The binder covers a largely β-stranded surface of bacterial single-stranded DNA-binding protein, where exposed aromatic and aliphatic side chains lie among arginines and acidic residues. All structures and effects on binding described here are computed estimates, presumably reasonable but not measured.

Target sequence: MAASLNKVTLIGNLGQDPEIRTFESGATLARFTLATNETYKNKSGELVKRTEWHNITMWRGLAEVAEKYLKKGNRVYVEGKIRSRTYEDNDKIMRKVYEIDVNDMIMLSGPNDSSGQGGQSQSSGGNSSSQYDQAPPSQNQAQDNSAEMDDDLPF

Starting design, an 85-residue minibinder: QSSKEKFIKEIENKGNAKEAAEKMLELAKSRGLLDPYGDEGEEALKVYIKKAVAKNFKKFVDDFEFLVEGRNAEEIRKEVLKVLQ

This is the structural model for those sequences.
């Protein structure tokens, strides 16, 4: 039987500071979202911007690097495998969730890019988020708990 | 949250933390809920069962919920209570 390939590569910006967990085994896990943007012309000739949100997981040494050096807004290259699971939401609807299990990362923004001094080096990264909400705005803990519901990930 | 805490207290009071942890892991595996993490997720939880999980049952449950989505974790906790009751 022929071998399969499961490989995803992404370049994008973190939507939130990494969520970090160290387990009793000693293994560390980091989770965060990554935004990728696309601009294209629709059939009417108008420029449309589309943002896709990806769920990223990293283990062990990569997770430790993420803990130390990654913050909301940082730009990274990641590559890994897509994995999925199915669950039933509160409304009894079956949902399929995809995550990227990363095995390689390259930081594309320096440690200082998201510091408060750096100001808004990317603010013009161009999105007036006028109709986007600030998708994963873990501005405080209470909000991010419920944010993983439906609004941010329109699967 | 309060449901998770009630579960923890009930299992600890009955003294069957190991059985509960084993069943929780079994259910999560059979339902594919750890698949996104490959082998790392299962191994992270197994270490509690190999060690004295009764001492760290709350941490096991917290780690379990972190890996398994909240509704799935809640459903598994309810099922474990039925089986052990």
């Amino acid at each position: 039987m022929a071998a399969s390939l499961n490989k995803v590569t992404l370049i994008g910006n973190l939507g939130q500071d990494p969520e970090i967990r160290t387990f009793e085994s000693g293994a560390t896990l980091a989770r965060f979202t990554l935004a990728t943007n696309e601009t294209y012309k629709n059939k009417s000739g108008e420029l449309v911007k589309r943002t896709e949100w990806h769920n990223i997981t990293m283990w062990r040494g990569l997770a430790e690097v993420a803990e130390k050096y990654l913050k909301k807004g940082n730009r990274v290259y990641v590559e890994g495998k897509i994995r999925s699971r199915t669950y039933e939401d509160n409304d009894k609807i079956m949902r399929k969730v995809y995550e990227i299990d990363v095995n390689d990362m390259i930081m594309l923004s320096g440690p200082n890019d998201s510091s408060g001094q750096g100001g808004q080096s990317q603010s013009s990264g161009g999105n007036s988020s006028s109709q986007y909400d600030q998708a994963p705005p873990s501005q405080n803990q209470a909000q991010d708990n419920s944010a993983e519901m439906d609004d941010d990930l329109p699967f | 949250q309060s449901s998770k805490e009630k579960f923890i207290k009930e299992i600890e009071n009955k003294g069957n933390a190991k059985e509960a942890a084993e069943k929780m892991l079994e259910l999560a595996k059979s339902r594919g809920l750890l698949d996104p993490y490959g082998d790392e997720g299962e191994e992270a939880l197994k270490v509690y069962i190999k060690k004295a999980v009764a001492k760290n049952f709350k941490k096991f449950v917290d780690d379990f919920e972190f890996l398994v989505e909240g509704r799935n974790a809640e459903e598994i906790r309810k099922e474990v209570l039925k089986v052990l009751q």

In the starting model, a binder loop sets Pro36 against target Ser84, Arg85 and Glu99, and Tyr37 against target Leu29, Arg31 and Trp59. The binder's third helix runs past target Trp59 and Arg60 to the stretch from Phe23 to Ser25. Its fourth helix lies over target Arg21, Phe23, Leu29 and Arg31, and its fifth reaches the target segment from Tyr87 to Asn90. Every substitution is in the binder, and each mutant is compared with the parent, meaning the best design up to that point.

With Arg71→Asn, the target is predicted to be bound about as well as by the parent. In the fifth helix, Arg71 hydrogen bonds to target Asn90 and to the backbone of Glu88 and Asp89, but also sits near the like charge of target Lys92. Asparagine makes no lasting contact, while binder Glu69 gains a salt bridge to target Arg31. The arginine's contacts seem either dispensable or offset by these changes. The substitution is not kept.

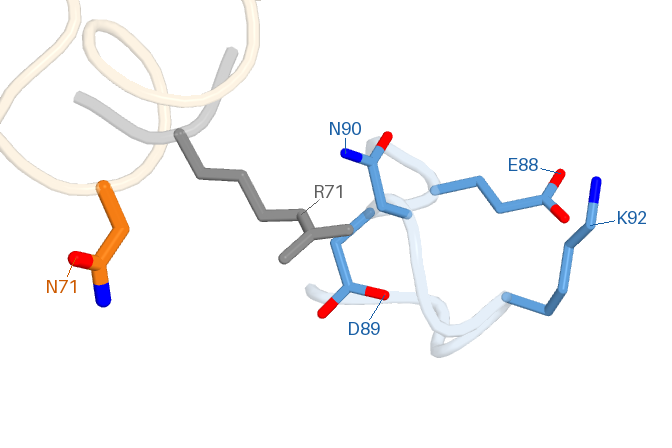
Arg71→Asn, with the old side chain in gray, the new one in orange, and target Glu88, Asp89, Asn90 and Lys92 in blue. Only one of the repeated predictions is pictured each time, with dashes for its possible hydrogen bonds; the text goes by what most predictions agree on, which may be fewer bonds.

The computed effect of Glu69→Gly on binding is negligible. Glu69, in the loop before the fifth helix, rests against target Arg85 and Tyr87 and forms a salt bridge with the arginine. Glycine gives up all of this. An exposed ion pair often gains little over the same charges surrounded by water, which may be why the loss is tolerated. The parent stays.

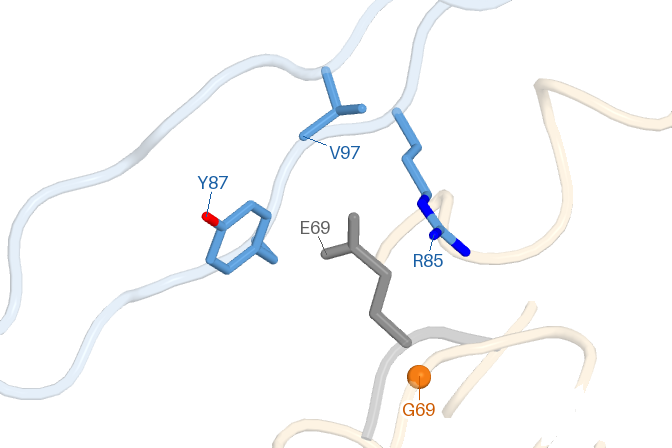
Glu69→Gly beside target Arg85, Tyr87 and Val97.

Pro36→Tyr + Val47→Arg is modelled as destabilizing for binding. In the parent, loop residue Pro36 meets target Ser84, Arg85 and Glu99, and Val47 in the third helix lies against target Glu24 and Ser25. The mutant cannot be placed reliably on the target, so its contacts are unknown. Both new side chains are much larger and could crowd the interface, but this pair does not separate their effects. Neither is kept.

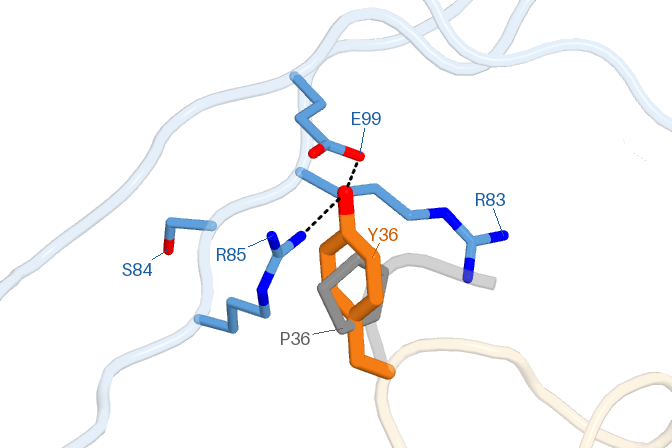
Pro36→Tyr with target Arg83, Ser84, Arg85 and Glu99.

After Asp63→His, the predicted affinity is lower. Asp63, in the fourth helix, forms a salt bridge with target Arg21 and touches target Phe23. With histidine, no dependable binding arrangement emerges. A bulkier, mostly neutral ring is a poor replacement for a carboxylate beside arginine, so the lost charge pairing is a likely cause. Asp63 remains.

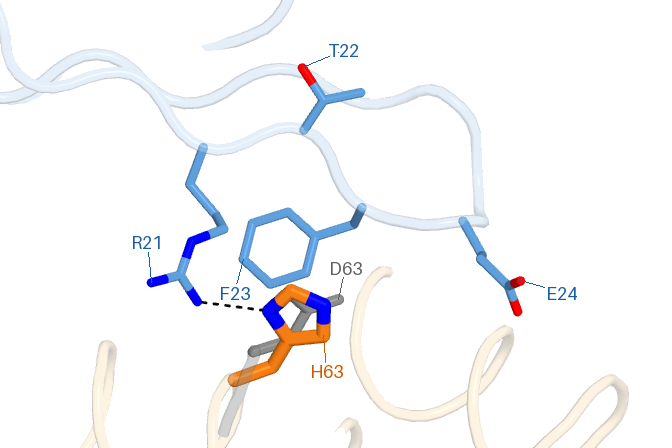
Asp63→His next to target Arg21, Thr22, Phe23 and Glu24.

Introducing Tyr37→Phe leaves the expected affinity about the same. The loop tyrosine contacts target Leu29 and Trp59 and hydrogen bonds to target Arg31. Phenylalanine loses that bond but lies against Arg31 and Trp59, and binder Glu69 picks up a salt bridge to Arg31. This suggests that the ring matters more than its hydroxyl. With nothing gained, the tyrosine stays.

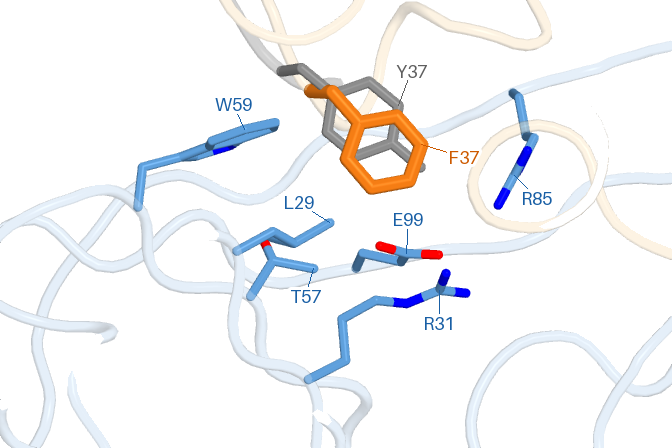
Tyr37→Phe among target Leu29, Arg31, Thr57 and Trp59.

When Pro36→Leu is applied, binding is predicted to persist essentially unchanged. Leucine keeps the proline's contacts with target Ser84, Arg85 and Glu99 and also reaches target Val97, while binder Leu33 settles against Arg85. The added contact brings no evident benefit, perhaps because it comes with a more flexible side chain and loop. Leucine is not adopted.

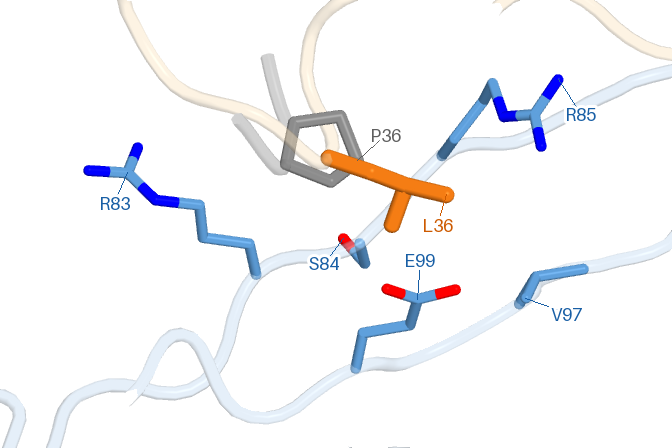
Pro36→Leu with target Ser84, Arg85, Val97 and Glu99.

With Leu33→Gln + Leu67→Lys, the target is expected to be bound less well than by the parent. Loop residue Leu33 only grazes target Arg85 and Thr86, whereas Leu67 in the fourth helix sits against target Phe23. The mutant's position on the target is uncertain. Pressing a charged lysine into a hydrophobic contact is a plausible cause, although the glutamine may contribute. Both leucines are retained.

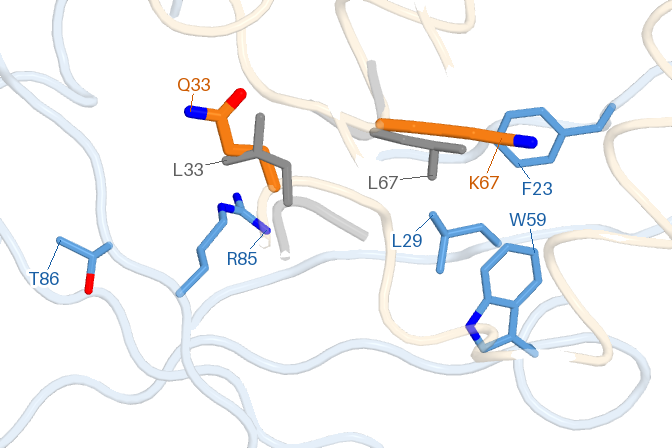
Leu33→Gln + Leu67→Lys overlaid on the parent's pose, with target Phe23, Leu29, Trp59, Arg85 and Thr86.

The computed effect of Gly41→Leu + Leu67→Phe on binding is unfavorable. In the parent, Gly41 of the third helix just brushes target Trp59, and Leu67 contacts target Phe23. The mutant yields no trustworthy complex. Both substitutions add hydrophobic bulk near the target's aromatic rings, where there may be too little room for it, but either could be responsible. Both are dropped.

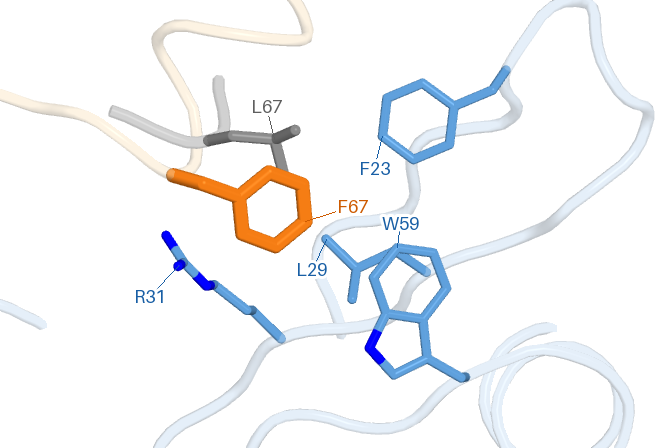
Leu67→Phe near target Phe23, Leu29, Arg31 and Trp59.

Pro36→Val is modelled as stabilizing for binding. Valine preserves the loop's contacts with target Ser84, Arg85 and Glu99 and adds target Arg83, while binder Glu69 stops resting against Arg85. A short, branched side chain may fit this strand surface more snugly than proline or the longer leucine. Contacts alone do not settle the matter, since leucine also gains a neighbor. This mutant becomes the parent.

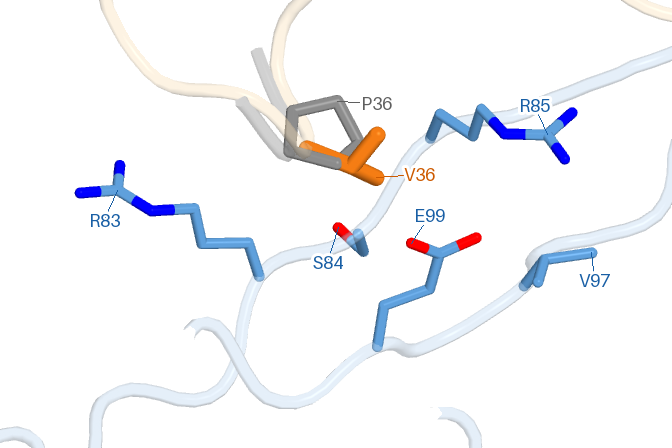
Pro36→Val with target Arg83, Ser84, Arg85, Val97 and Glu99.

After Asp35→Phe + Val36→Ser, the predicted affinity is lower. Binder loop position 35 only skims target Arg83 and Ser84 with either side chain. Serine at 36 touches and hydrogen bonds to target Arg85, but loses the valine's contacts with Arg83, Ser84 and Glu99. The new bond probably does not repay the lost packing, although removing the aspartate could also matter. The parent is unchanged.

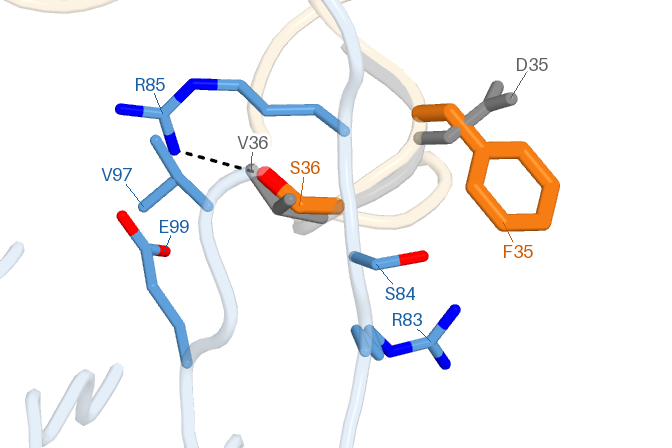
Asp35→Phe + Val36→Ser beside target Arg83, Ser84, Arg85 and Glu99.

Introducing Val36→Tyr decreases the expected affinity. Where valine fits against target Arg83, Ser84, Arg85 and Glu99, tyrosine leaves the binder without a well-defined placement. The ring is probably too large for the site, which could also account for the earlier result with Pro36→Tyr + Val47→Arg, though it does not clear the arginine. Val36 stays.

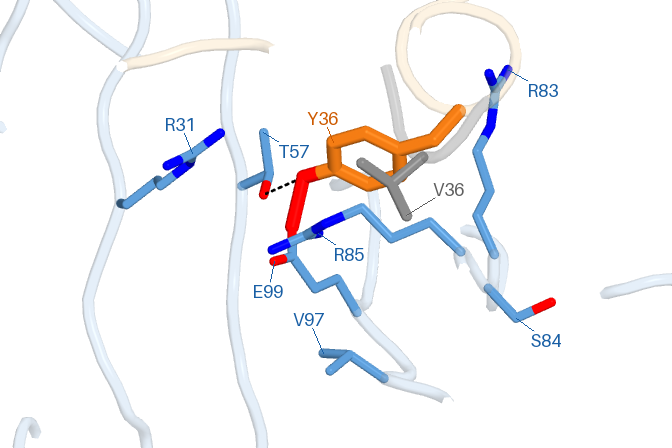
Val36→Tyr among target Arg31, Thr57, Arg83, Ser84, Arg85 and Glu99.

When Val36→Pro + Arg71→Glu is applied, predicted binding holds about level. The restored proline touches target Arg85 and Glu99 but not Arg83 or Ser84. Arg71 has no stable contact in this parent, and glutamate only brushes target Asp89 and Asn90. Binder Leu33 and Leu67 gain backbone hydrogen bonds to target Arg85. Since valine alone outperforms proline, the glutamate may be making up a loss, but that is untested. Neither substitution is carried forward from this mutant.

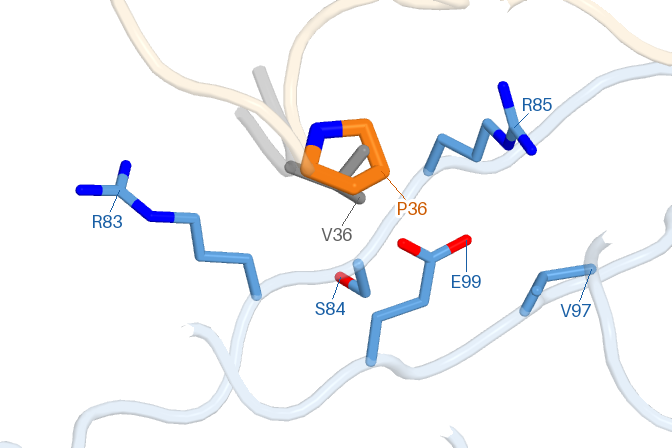
Val36→Pro with target Arg83, Ser84, Arg85, Val97 and Glu99.

With Ala44→Val, the target is predicted to be bound far better than by the parent. From the third helix, alanine reaches only target Phe23, whereas valine touches both Phe23 and Trp59. Its two extra methyl groups plausibly fill a gap between the rings and bury more nonpolar surface. Backbone hydrogen bonds from binder Leu33 and Leu67 to target Arg85 also appear, but the preceding mutant has them without improving, so the aromatic packing is the likelier explanation. Val44 joins Val36 in the parent.

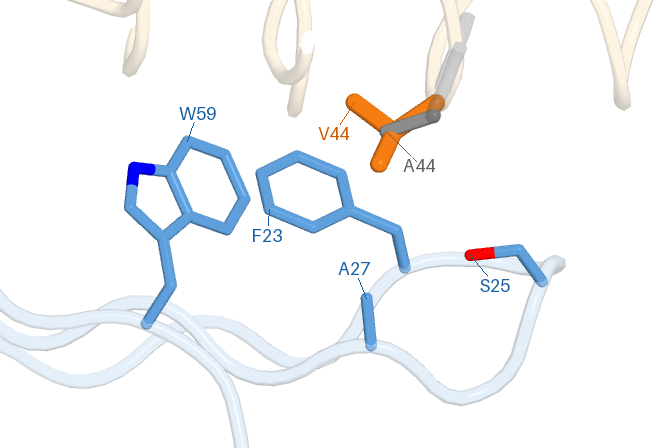
Ala44→Val with target Phe23, Ser25, Ala27 and Trp59.

The computed effect of Gly70→Pro + Arg71→Glu on binding is favorable. Position 70, at the start of the fifth helix, has no persistent target contact before or after. At 71, the arginine's hydrogen bond to target Tyr87 in this parent gives way to glutamate lying against target Asp89 and Asn90 and bonding to the Asn90 backbone. Binder Asn56 gains a hydrogen bond to target Glu24, and binder Glu69 a salt bridge to target Arg31. Proline and glutamate both suit the first turn of a helix and may steady it, but their shares cannot be separated. Both are carried forward.

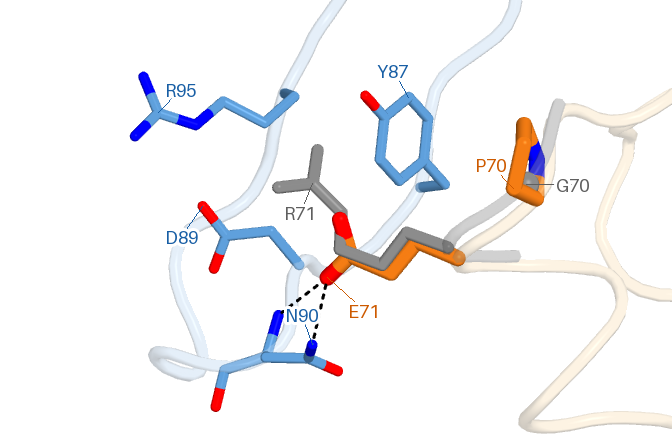
Gly70→Pro + Arg71→Glu near target Tyr87, Asp89, Asn90 and Arg95.

Asn13→Lys + Glu75→Lys is modelled as neutral for binding. Position 13, in the first helix, does not engage the target with either residue. In the fifth helix, Glu75 has no steady partner, while lysine hydrogen bonds to the backbone of target Glu88 and Asp89. Such bonds from a flexible side chain at the interface edge may barely repay the cost of ordering it. The pair is not kept.

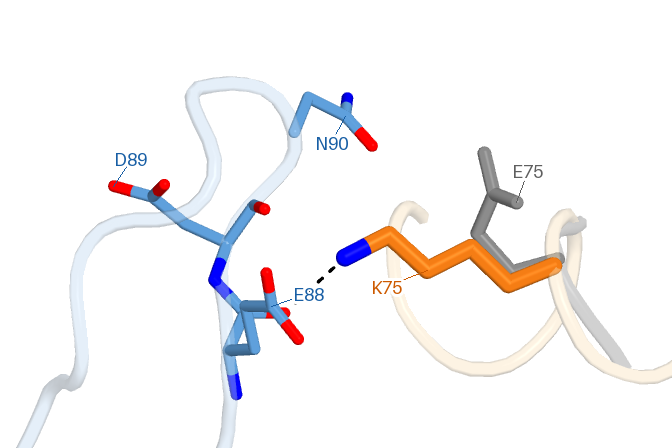
Glu75→Lys beside target Glu88, Asp89 and Asn90.

After Leu67→Asn, the predicted affinity is far lower. Leu67 lies against target Phe23 and makes a backbone hydrogen bond to target Arg85, and with asparagine the binder has no reliable position on the target. A shorter, polar side chain probably cannot cover this hydrophobic patch. This single substitution shows the position's sensitivity directly and is consistent with the paired mutants that place lysine or phenylalanine here. Leucine remains.

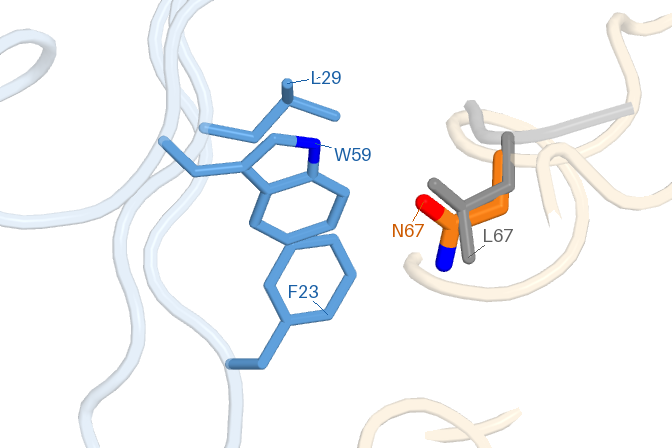
Leu67→Asn overlaid on the parent's pose, with target Phe23, Leu29 and Trp59.

Introducing Phe66→Ser decreases the expected affinity. From the fourth helix, Phe66 spreads across target Glu19, Arg21, Leu29 and Arg31. Serine keeps the backbone hydrogen bond to Arg31, still touches Arg21 and adds hydrogen bonds to both arginines, but loses the remaining packing. Binder Glu69 also loses its salt bridge to Arg31, and binder Lys59 comes near the like charge of Arg21. The polar bonds apparently cannot replace a broad ring lying over leucine and arginine side chains. Phe66 is retained.

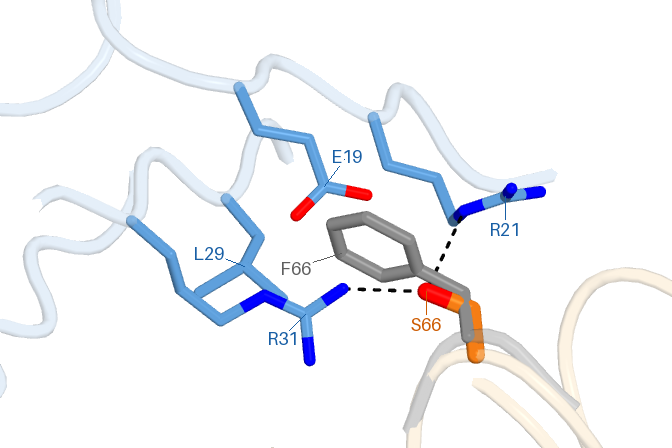
Phe66→Ser with target Glu19, Arg21, Leu29 and Arg31.

When Phe66→Gln is applied, binding is predicted to weaken greatly. Of the phenylalanine's contacts, glutamine keeps only the packing against target Arg21 and the backbone bond to target Arg31. Binder Val36 gains contact with target Arg83, but binder Leu33 and Asp63 lose their packing against target Tyr87 and Arg21 respectively, and binder Asn56 loses its bond to target Glu24. Glutamine may fare worse than serine because it gives up the ring without adding serine's hydrogen bonds. It is not adopted.

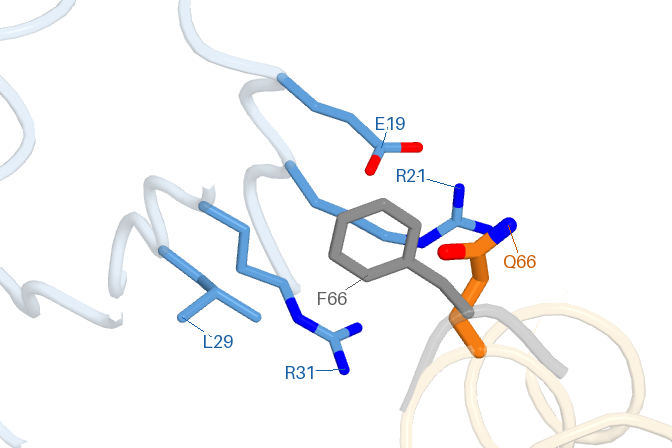
Phe66→Gln with target Glu19, Arg21, Leu29 and Arg31.

The best design overall carries Pro36→Val + Ala44→Val + Gly70→Pro + Arg71→Glu. It is predicted to bind far better than the starting design, and its interface is modelled with confidence.

Final sequence: QSSKEKFIKEIENKGNAKEAAEKMLELAKSRGLLDVYGDEGEEVLKVYIKKAVAKNFKKFVDDFEFLVEPENAEEIRKEVLKVLQ

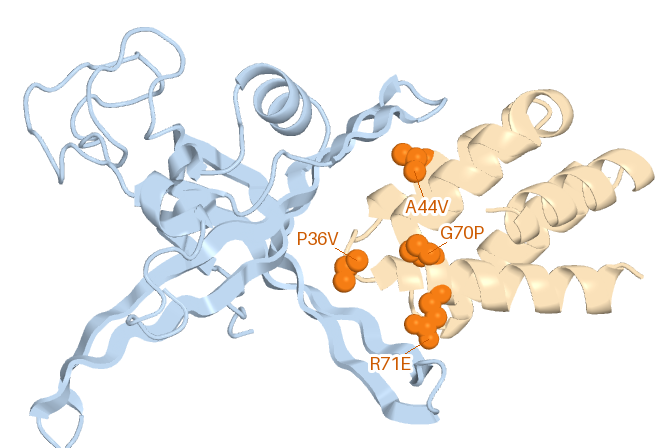
The whole final complex, with the target in pale blue, the binder in pale orange and the side chains that differ from the start as orange spheres.

The predictions favor a binder that covers target Phe23, Leu29 and Trp59 with closely fitted nonpolar side chains. On this scaffold, that means valine at 44 to span the two aromatic rings, leucine at 67 against Phe23, and phenylalanine at 66 across Leu29 and the neighboring Arg21 and Arg31. Binder position 36 does best with a compact valine against target Ser84, Arg85 and Glu99, while position 37 accepts either tyrosine or phenylalanine beside Trp59. Among the binder's charged residues, Asp63 opposite target Arg21 appears worth preserving, and Pro70 with Glu71 is favored as a pair at the head of the fifth helix.

The predictions disfavor polar replacements at binder positions 66 and 67, tyrosine at 36, histidine at 63, and added bulk at 41 and 67 together. Peripheral polar contacts, such as those of binder Glu69, Arg71 or Lys75, come and go with little computed effect, so they rank below hydrophobic side chains of the proper size at the center of the interface.